The target is a peptidase C39-like domain-containing protein from Nocardioides.

Target sequence: MRWSTALETAPLRQPDQRSCGASVAVAAAALHHDGRPPVAGPELDRQVLLTHRRLTARTDLLGEAQWPWPRFWGTPPWALARHLTATSGVRHRVQVVRRSPARGVEPVRAALAAGLPAALYLGSATMPRHVVLALPPQVGDSTPDRWAVYDPAPGRVRHLGVDRWTSGTVDECAWPVPWAVVAPEVTTR

Starting binder sequence: DEEVDFKEFKKIMKKVLKGDKYEKFLDDMKDNFGDGDFDDDDDDLPPMDKDQLLWFVYYAKAKFKAA

The predicted pose of the binder on its target:
């Protein structure tokens, strides 16, 4: 199922301004499960808000200790990586790319080529502010040079040029500066 | 590449957040560190790497500098 078409009909908006990372986590889990977006509505909103609490808690989804995070600060990428590892069974890694966005390109390309999503952190020049989910070609129209991303703010699919990401300014999103990628460790070939 | 433990994290954040900003940071962390004083030892937390520490620093500075 193509997420761009599905989300135009039933947008998957984050429930509040602090839950974009949790929305990404729920979307990634649904993609991993059957490739279909979650059903929009109050139950999804409750699931996202519960997931936000889990992502910021002292205990991860598998019961192991992690650094807690103030819930009002959003979702930290290390907690998201642990969560995505637990829900997919594939180890995820954080790469901070603020100094060199090009470093994140091959991990994301490798994830998408393997049929797996990757999370992208975006922000202002001074801090991360937002999280989006790059979609594999099976459910998005991503190519190696242009990523389709689920953006929880509008609840819809946007497209990001990899050249814009590499240049350090992604004008297709409200928060244009690349900060980090959270991507599965996949084997090439 | 060097890891930061709980005691070192507290020292760094106290240096970074001058004046009453460190106390405000403790208030923000209170609900997520349990009922005890933030300055109590918490040996259950894993060490954090330098990038994870910097992530805390970026948010703390932004949250306590904005009007």
């Amino acid at each position: 199922m193509r997420w761009s078409t599905a989300l135009e009909t039933a947008p998957l908006r984050q429930p509040d301004q602090r839950s974009c990372g949790a929305s990404v986590a729920v979307a990634a889990a649904a993609l991993h499960h059957d490739g279909r977006p979650p059903v929009a509505g109050p139950e999804l909103d409750r699931q996202v808000l519960l997931t936000h609490r889990r992502l910021t808690a002292r205990t991860d989804l598998l019961g192991e200790a992690q650094w807690p995070w103030p819930r009002f600060w959003g979702t930290p990428p290390w907690a998201l990586a642990r969560h995505l590892t637990a829900t997919s069974g594939v180890r995820h890694r954080v790469q901070v790319v603020r100094r060199s966005p090009a470093r994140g390109v091959e991990p994301v390309r490798a994830a998408l080529a393997a049929g797996l999503p990757a999370a992208l952190y975006l922000g202002s020049a001074t801090m991360p502010r937002h999280v989006v989910l790059a979609l594999p070609p099976q459910v998005g129209d991503s190519t190696p040079d242009r990523w389709a991303v689920y953006d929880p703010a509008p609840g819809r699919v946007r497209h990001l040029g990899v050249d814009r990401w590499t240049s350090g300014t992604v004008d297709e999103c409200a928060w244009p500066v690349p900060w980090a990628v959270v991507a599965p460790e996949v084997t090439t070939r | 590449d060097e890891e930061v433990d709980f005691k070192e994290f507290k020292k760094i954040m106290k240096k970074v957040l001058k004046g009453d900003k460190y106390e405000k940071f403790l208030d923000d962390m209170k609900d997520n560190f349990g009922d005890g004083d933030f300055d109590d030892d918490d040996d259950d937390l894993p060490p954090m790497d330098k990038d994870q520490l910097l992530w805390f620093v970026y948010y703390a500075k932004a949250k306590f500098k904005a009007a």

All structures here are modeled, and every effect on binding is a prediction rather than a measurement.

Asn32→Ala/Phe56→Ala is predicted to improve affinity over the starting design. In binder helix 2, Asn32 hydrogen-bonds to the backbone of target Trp69, whereas alanine nestles against the target's Pro68, Trp69 and Pro70. In helix 3, Ala56 keeps the contact with target Trp69 and adds Trp78. Small nonpolar side chains may seat better against these rings, though neither replacement is tested alone. This variant becomes the baseline, the best design so far.

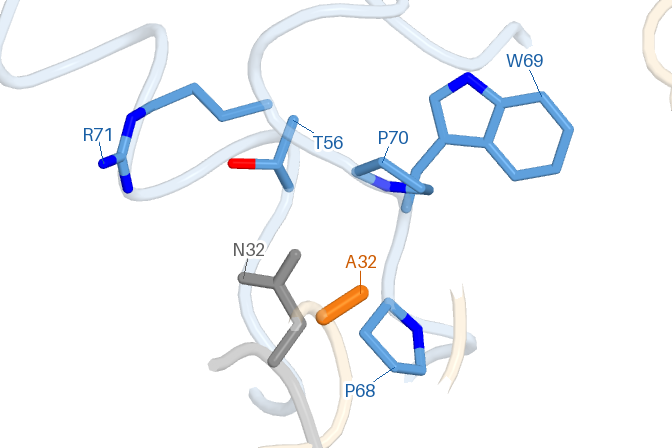
Asn32→Ala beside target Pro68, Trp69 and Pro70, with the old side chain gray, the new one orange and target residues blue. Each close-up shows one of several predicted models, with close polar atoms joined by dashes; only those that persist from model to model count as bonds in the text.

All told, the Asp37→Glu/Phe64→Tyr variant is predicted to bind more weakly than the baseline. Either acid at binder loop position 37 only grazes target Arg58, and either ring at 64 rests on target Trp73. These similar contacts leave the decline unexplained, although binder Asp28 loses its hydrogen bond to that tryptophan. The baseline stays.

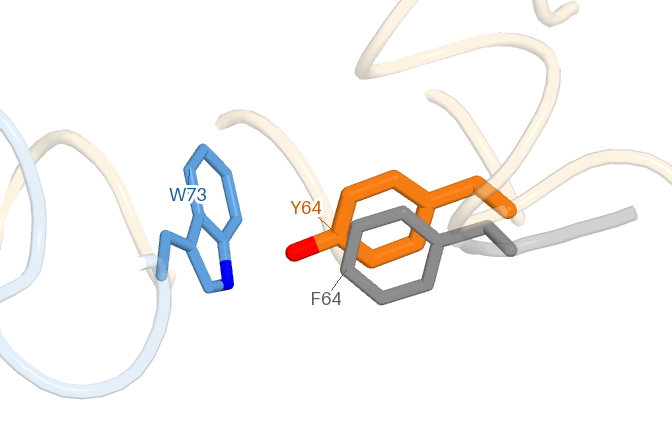
Phe64→Tyr beside target Trp73.

With Tyr58→Arg/Ala62→Pro, the modeled complex seems far more loosely bound, and both are dropped. Arginine keeps the tyrosine's contact with target Trp179 but loses its hydrogen bond to target Arg99, a like charge that may now repel it. Pro62 gives up alanine's contact with target Met127 and, lacking a backbone NH, may distort helix 3.

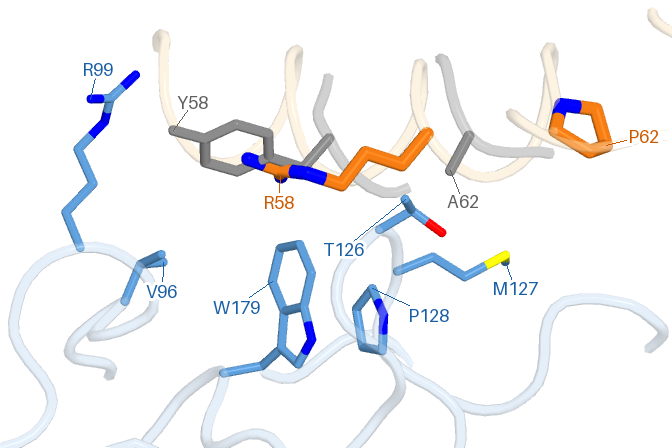
Tyr58→Arg/Ala62→Pro near target Arg99, Met127 and Trp179.

Leu45→Tyr/Ala56→Phe produces looser predicted binding than the baseline. In the binder loop, Tyr45 extends leucine's contact with target Trp67 to Gln66 and Pro68. Restoring Phe56 keeps target Trp69 but forfeits Trp78, which fits a preference for a small residue there. Neither is kept.

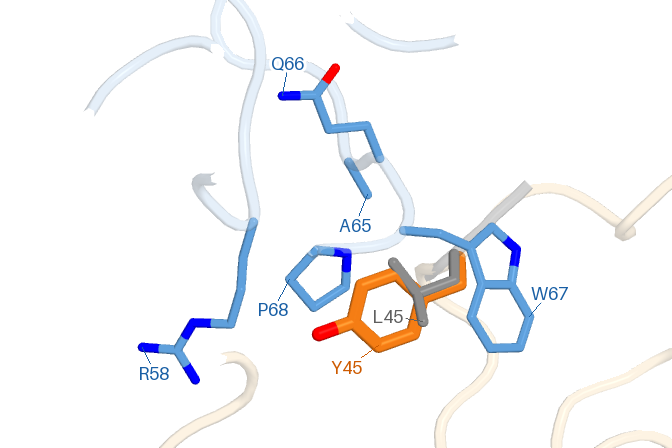
Leu45→Tyr beside target Gln66, Trp67 and Pro68.

For Phe25→Leu/Ala62→Gln, the predicted affinity declines from the baseline. Leu25 still meets target Trp73, and Gln62 still meets target Met127. However, the binder's Asp28 and Met29 both lose Trp73, suggesting that helix 2 sits less snugly on that ring. The variant is set aside.

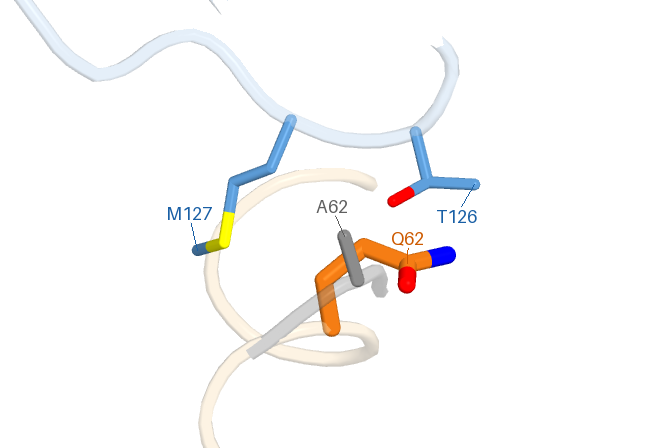
Ala62→Gln near target Thr126 and Met127.

Overall, the Asp28→Val/Gln52→Glu variant is expected to bind more strongly. Valine gives up aspartate's hydrogen bond to target Trp73 but lies against both that ring and Pro70, a nonpolar patch that plausibly suits an uncharged side chain. In helix 3, Glu52 retains target Trp78 and also reaches Val94. Both enter the baseline.

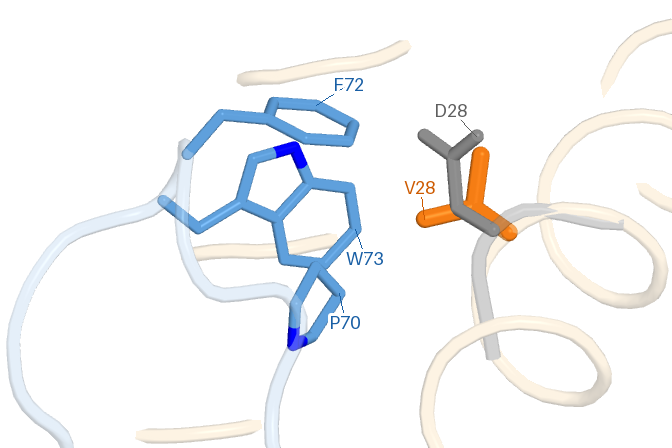
Asp28→Val near target Pro70, Phe72 and Trp73.

With Phe6→Tyr/Phe9→Arg, the modeled complex seems about as tightly bound as the baseline. Both helix 1 phenylalanines touch target Trp67. Tyr6 makes no lasting contact, while Arg9 stays on the ring, as arginine's flat charged group often can. Binder Phe38 also moves onto Trp67, perhaps compensating. The baseline is unchanged.

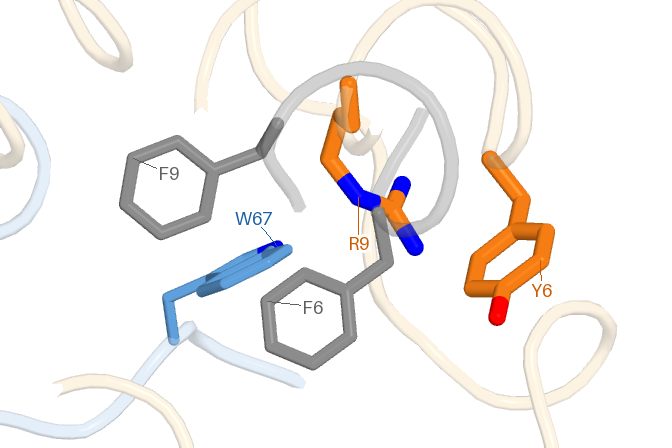
Phe6→Tyr/Phe9→Arg near target Trp67, with the old binder laid onto the new pose.

Compared with the baseline, Leu45→Gln/Pro46→Thr produces looser computed binding. Gln45 loses leucine's hold on target Trp67. Thr46 preserves the backbone hydrogen bond to Trp67 and adds one to the backbone of target Ala65, but lacks proline's packing along target residues 65 to 67. The new bond apparently cannot repay the lost nonpolar contact, and both are dropped.

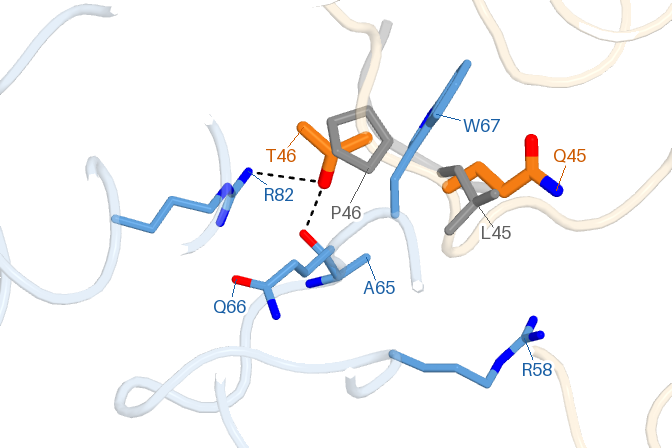
Leu45→Gln/Pro46→Thr beside target Ala65, Gln66 and Trp67.

The affinity prediction for Phe33→Gln/Tyr58→Glu/Tyr59→Met shows no real departure from the baseline. Gln33 keeps target Pro68, and Glu58 keeps target Trp179 without the hydrogen bond to Arg99. Met59 still touches the target's Trp69, Met127 and Pro128 but loses both packing and a hydrogen bond with Trp73. These aromatic residues seem replaceable, at least together, but the baseline stays.

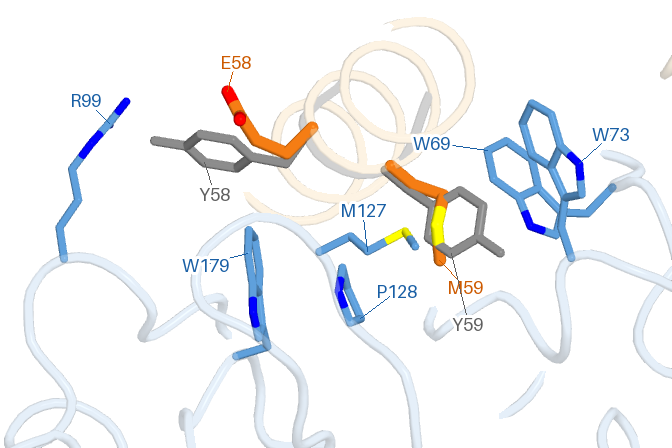
Tyr58→Glu/Tyr59→Met near target Trp69, Trp73, Arg99, Met127 and Trp179.

Taken as a whole, the Asp51→Gly/Glu52→Gln variant is predicted to bind far more weakly. In helix 3, Asp51 lies against the target's strand residues Val94 and Gln95, hydrogen-bonds to the backbone of Val96 and forms a salt bridge with Arg103. Glycine merely brushes Val96, and Gln52 keeps target Trp78 but loses Val94. Removing the aspartate's polar anchoring is a likely cause. Neither is kept.

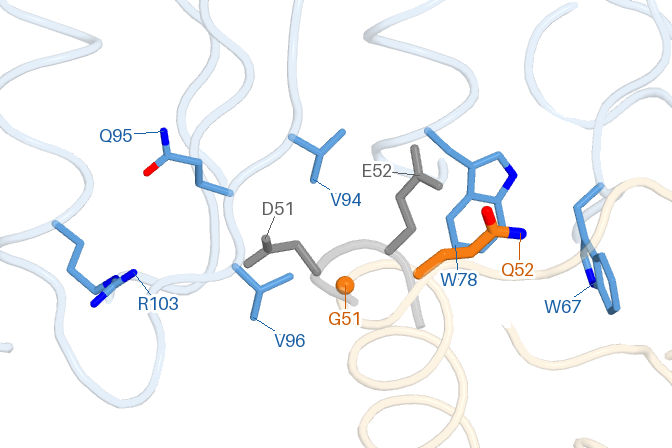
Asp51→Gly/Glu52→Gln near target Trp78, Val94, Val96 and Arg103.

With Asp51→Val/Ala62→Asn, the predicted complex seems far more loosely bound. Val51 touches the target's Val94 and Val96 but can supply neither the hydrogen bond nor the salt bridge. Asn62 keeps alanine's contacts and adds hydrogen bonds to the side chain and backbone of target Thr126, without rescuing the variant. Nonpolar bulk seems a poor substitute for Asp51, and the baseline stays.

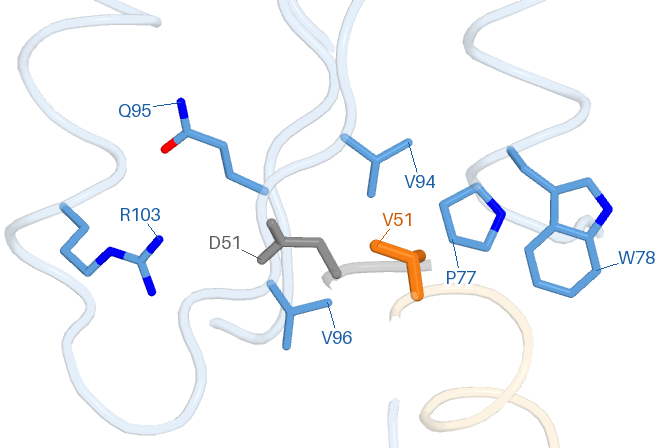
Asp51→Val near target Val94, Val96 and Arg103.

Phe6→Val/Val28→Leu/Met48→Leu produces tighter predicted binding than the baseline. Val6 still touches target Trp67, and Leu48 in the loop keeps methionine's contacts with target Trp67 and Trp78. Leu28 leaves target Pro70 but stays on Trp73, which binder Phe25 now rejoins. Leucine favors helices more than valine does and may steady helix 2, though the contacts single out no cause. All three are carried forward.

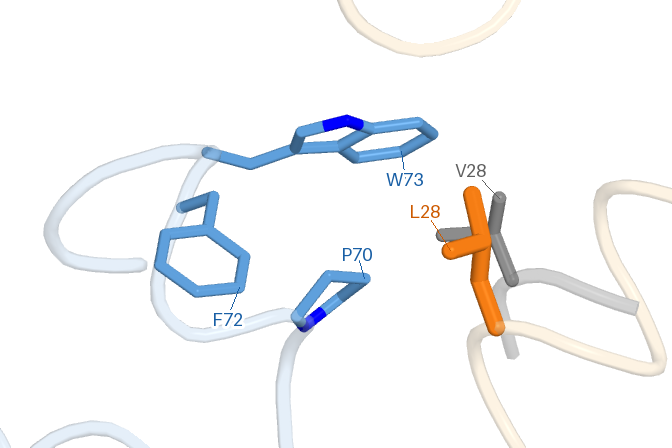
Val28→Leu near target Pro70, Phe72 and Trp73.

For Leu28→Val/Asp51→Thr/Lys63→Tyr, the computed affinity declines steeply from the baseline. Val28 adds the target's Pro70 and Phe72 to its Trp73 contact, and Tyr63 adds Phe72 to lysine's contacts with target Trp73 and Met127. Thr51 touches target Val94 and Val96 but, despite its hydroxyl, loses the backbone hydrogen bond along with the Arg103 salt bridge. This again points to the aspartate, and the variant is set aside.

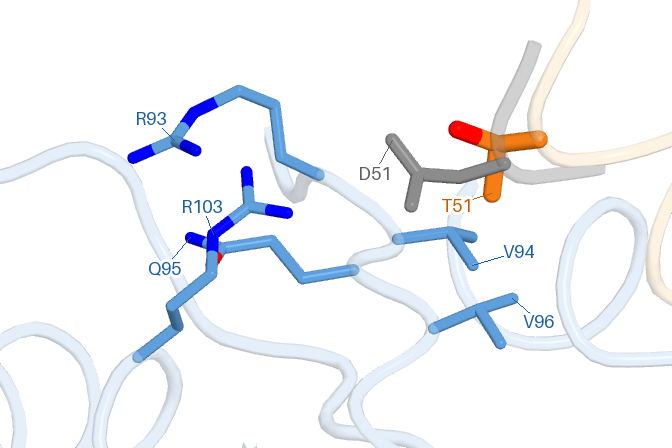
Asp51→Thr near target Val94, Val96 and Arg103.

All told, the Gly36→Asp/Asp43→Val variant is predicted to bind more strongly. Neither original loop residue has a lasting target contact; Asp36 has none either, and Val43 only skims target Arg58. The effect may be indirect, through loop shape: binder Asp35 gains a salt bridge with Arg58, and binder Pro46 packs against target Trp67 again. This becomes the baseline.

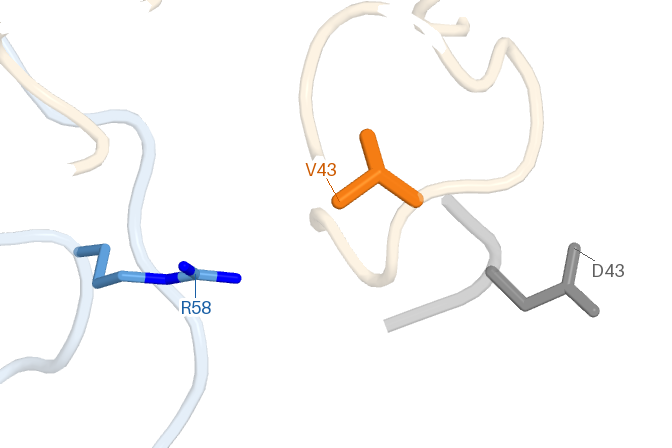
Asp43→Val near target Arg58, with the old binder laid onto the new pose.

With Phe33→Ile/Leu48→Ile/Ala62→Glu, the modeled complex seems much more loosely bound. Ile33 keeps the target's Arg58 and Pro68 but loses the hydrogen bond from its own backbone to Arg58. Ile48 stays on target Trp67, while Glu62 keeps target Met127 and gains a hydrogen bond to Thr126. These modest shifts do not clearly explain so large a drop. None is kept.

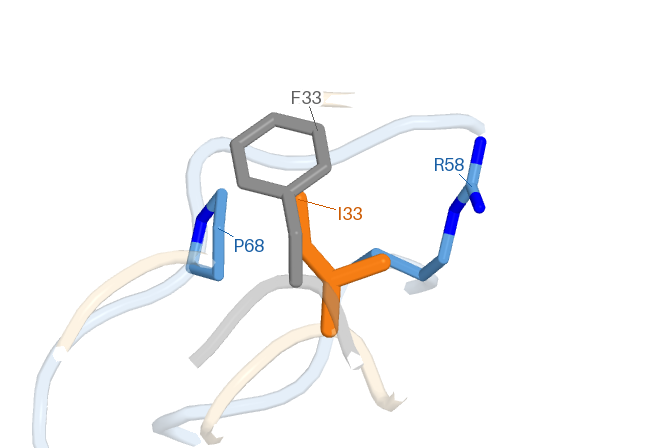
Phe33→Ile beside target Arg58 and Pro68.

Against the baseline, Val6→Ala/Phe9→Arg/Leu54→Glu produces far looser predicted binding. Ala6 loses target Trp67, while Arg9 remains on it. In helix 3, Glu54 puts a charge where leucine meets nonpolar target Val96, and binder Asp35 loses its salt bridge to target Arg58. Since an earlier variant tolerates Arg9 and a lost contact at 6, Glu54 is a plausible but unproven cause. The baseline stays.

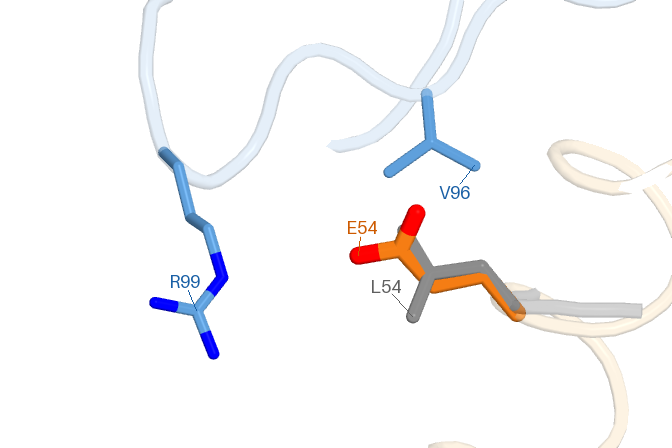
Leu54→Glu near target Val96 and Arg99.

The affinity predicted for Leu28→Ile/Pro46→Ile falls far below the baseline. Ile28 keeps target Trp73 and trades Phe72 for Pro70. Ile46 keeps target Ala65 and reaches Arg82, but loses proline's packing and backbone hydrogen bond with Trp67. The binder's Asp35 salt bridge and Phe38 contact with target Trp67 also vanish, suggesting that proline's rigidity organizes the loop. Both are dropped.

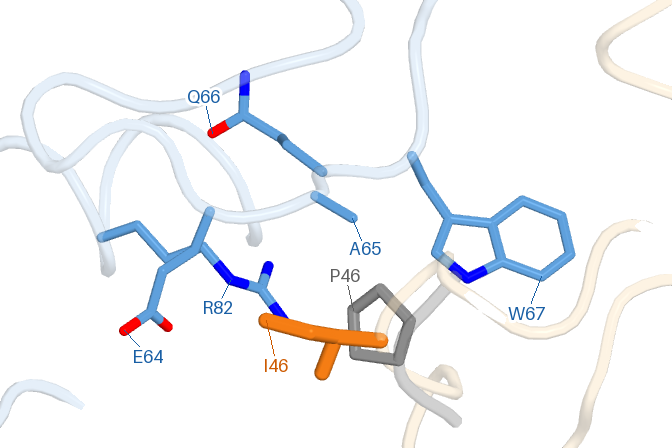
Pro46→Ile near target Ala65, Trp67 and Arg82.

Overall, the Phe25→Arg/Ala56→Ile/Lys63→Ile variant is expected to bind far more weakly. Arg25 loses target Trp73, Ile56 keeps target Trp78 but loses Trp69, and Ile63 keeps Trp73 but loses target Met127. Binder Leu28 and Met29 also come away from their aromatic partners, so the larger residue at 56 or the charge at 25 may displace helix 2. The baseline stays.

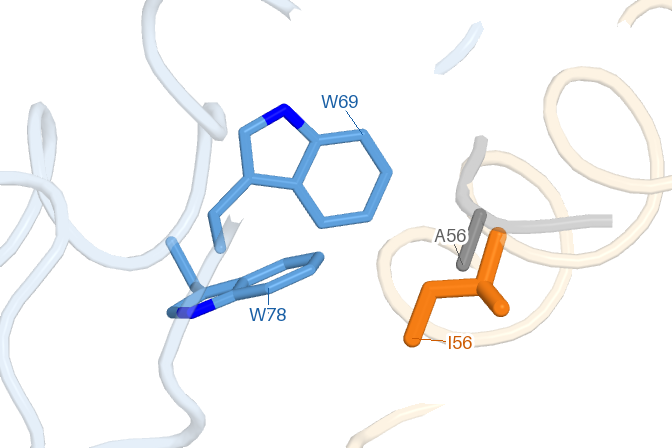
Ala56→Ile beside target Trp69 and Trp78.

The best design is the baseline established by Gly36→Asp/Asp43→Val, which also carries Val6, Leu28, Ala32, Leu48, Glu52 and Ala56. It is predicted to bind far more strongly than the starting design, with a confidently modeled interface.

Final binder sequence: DEEVDVKEFKKIMKKVLKGDKYEKFLDLMKDAFGDDDFDDDDVDLPPLDKDELLWAVYYAKAKFKAA

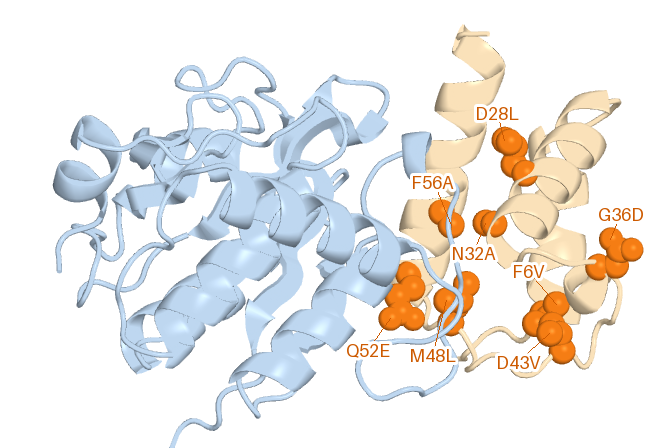
The final complex, with the target pale blue, the binder pale orange and side chains that differ from the start as orange spheres.

The predictions favor a binder that covers the target's exposed tryptophans and prolines with nonpolar side chains and adds well-placed acids. Binder Asp51 has the strongest support: it engages target Arg103 and the Val96 backbone, and every variant replacing it fares far worse. Binder Pro46 and Leu45 hold the loop on target Trp67, while Asp35 and Asp37 pair with target Arg58. Binder Phe25 and Leu28 cover target Trp73, and small alanines suit positions 32 and 56 beside target Trp69. Binder Trp55, never varied, sits among the target's Trp69, Pro76, Pro77, Val96, Tyr121 and Pro128.

Although replacements are only ever tested in combination, the predictions argue against removing Asp51 or Pro46, enlarging Ala56 or Ala62, introducing charge at binder positions 25 or 54, and placing arginine at binder position 58 near target Arg99.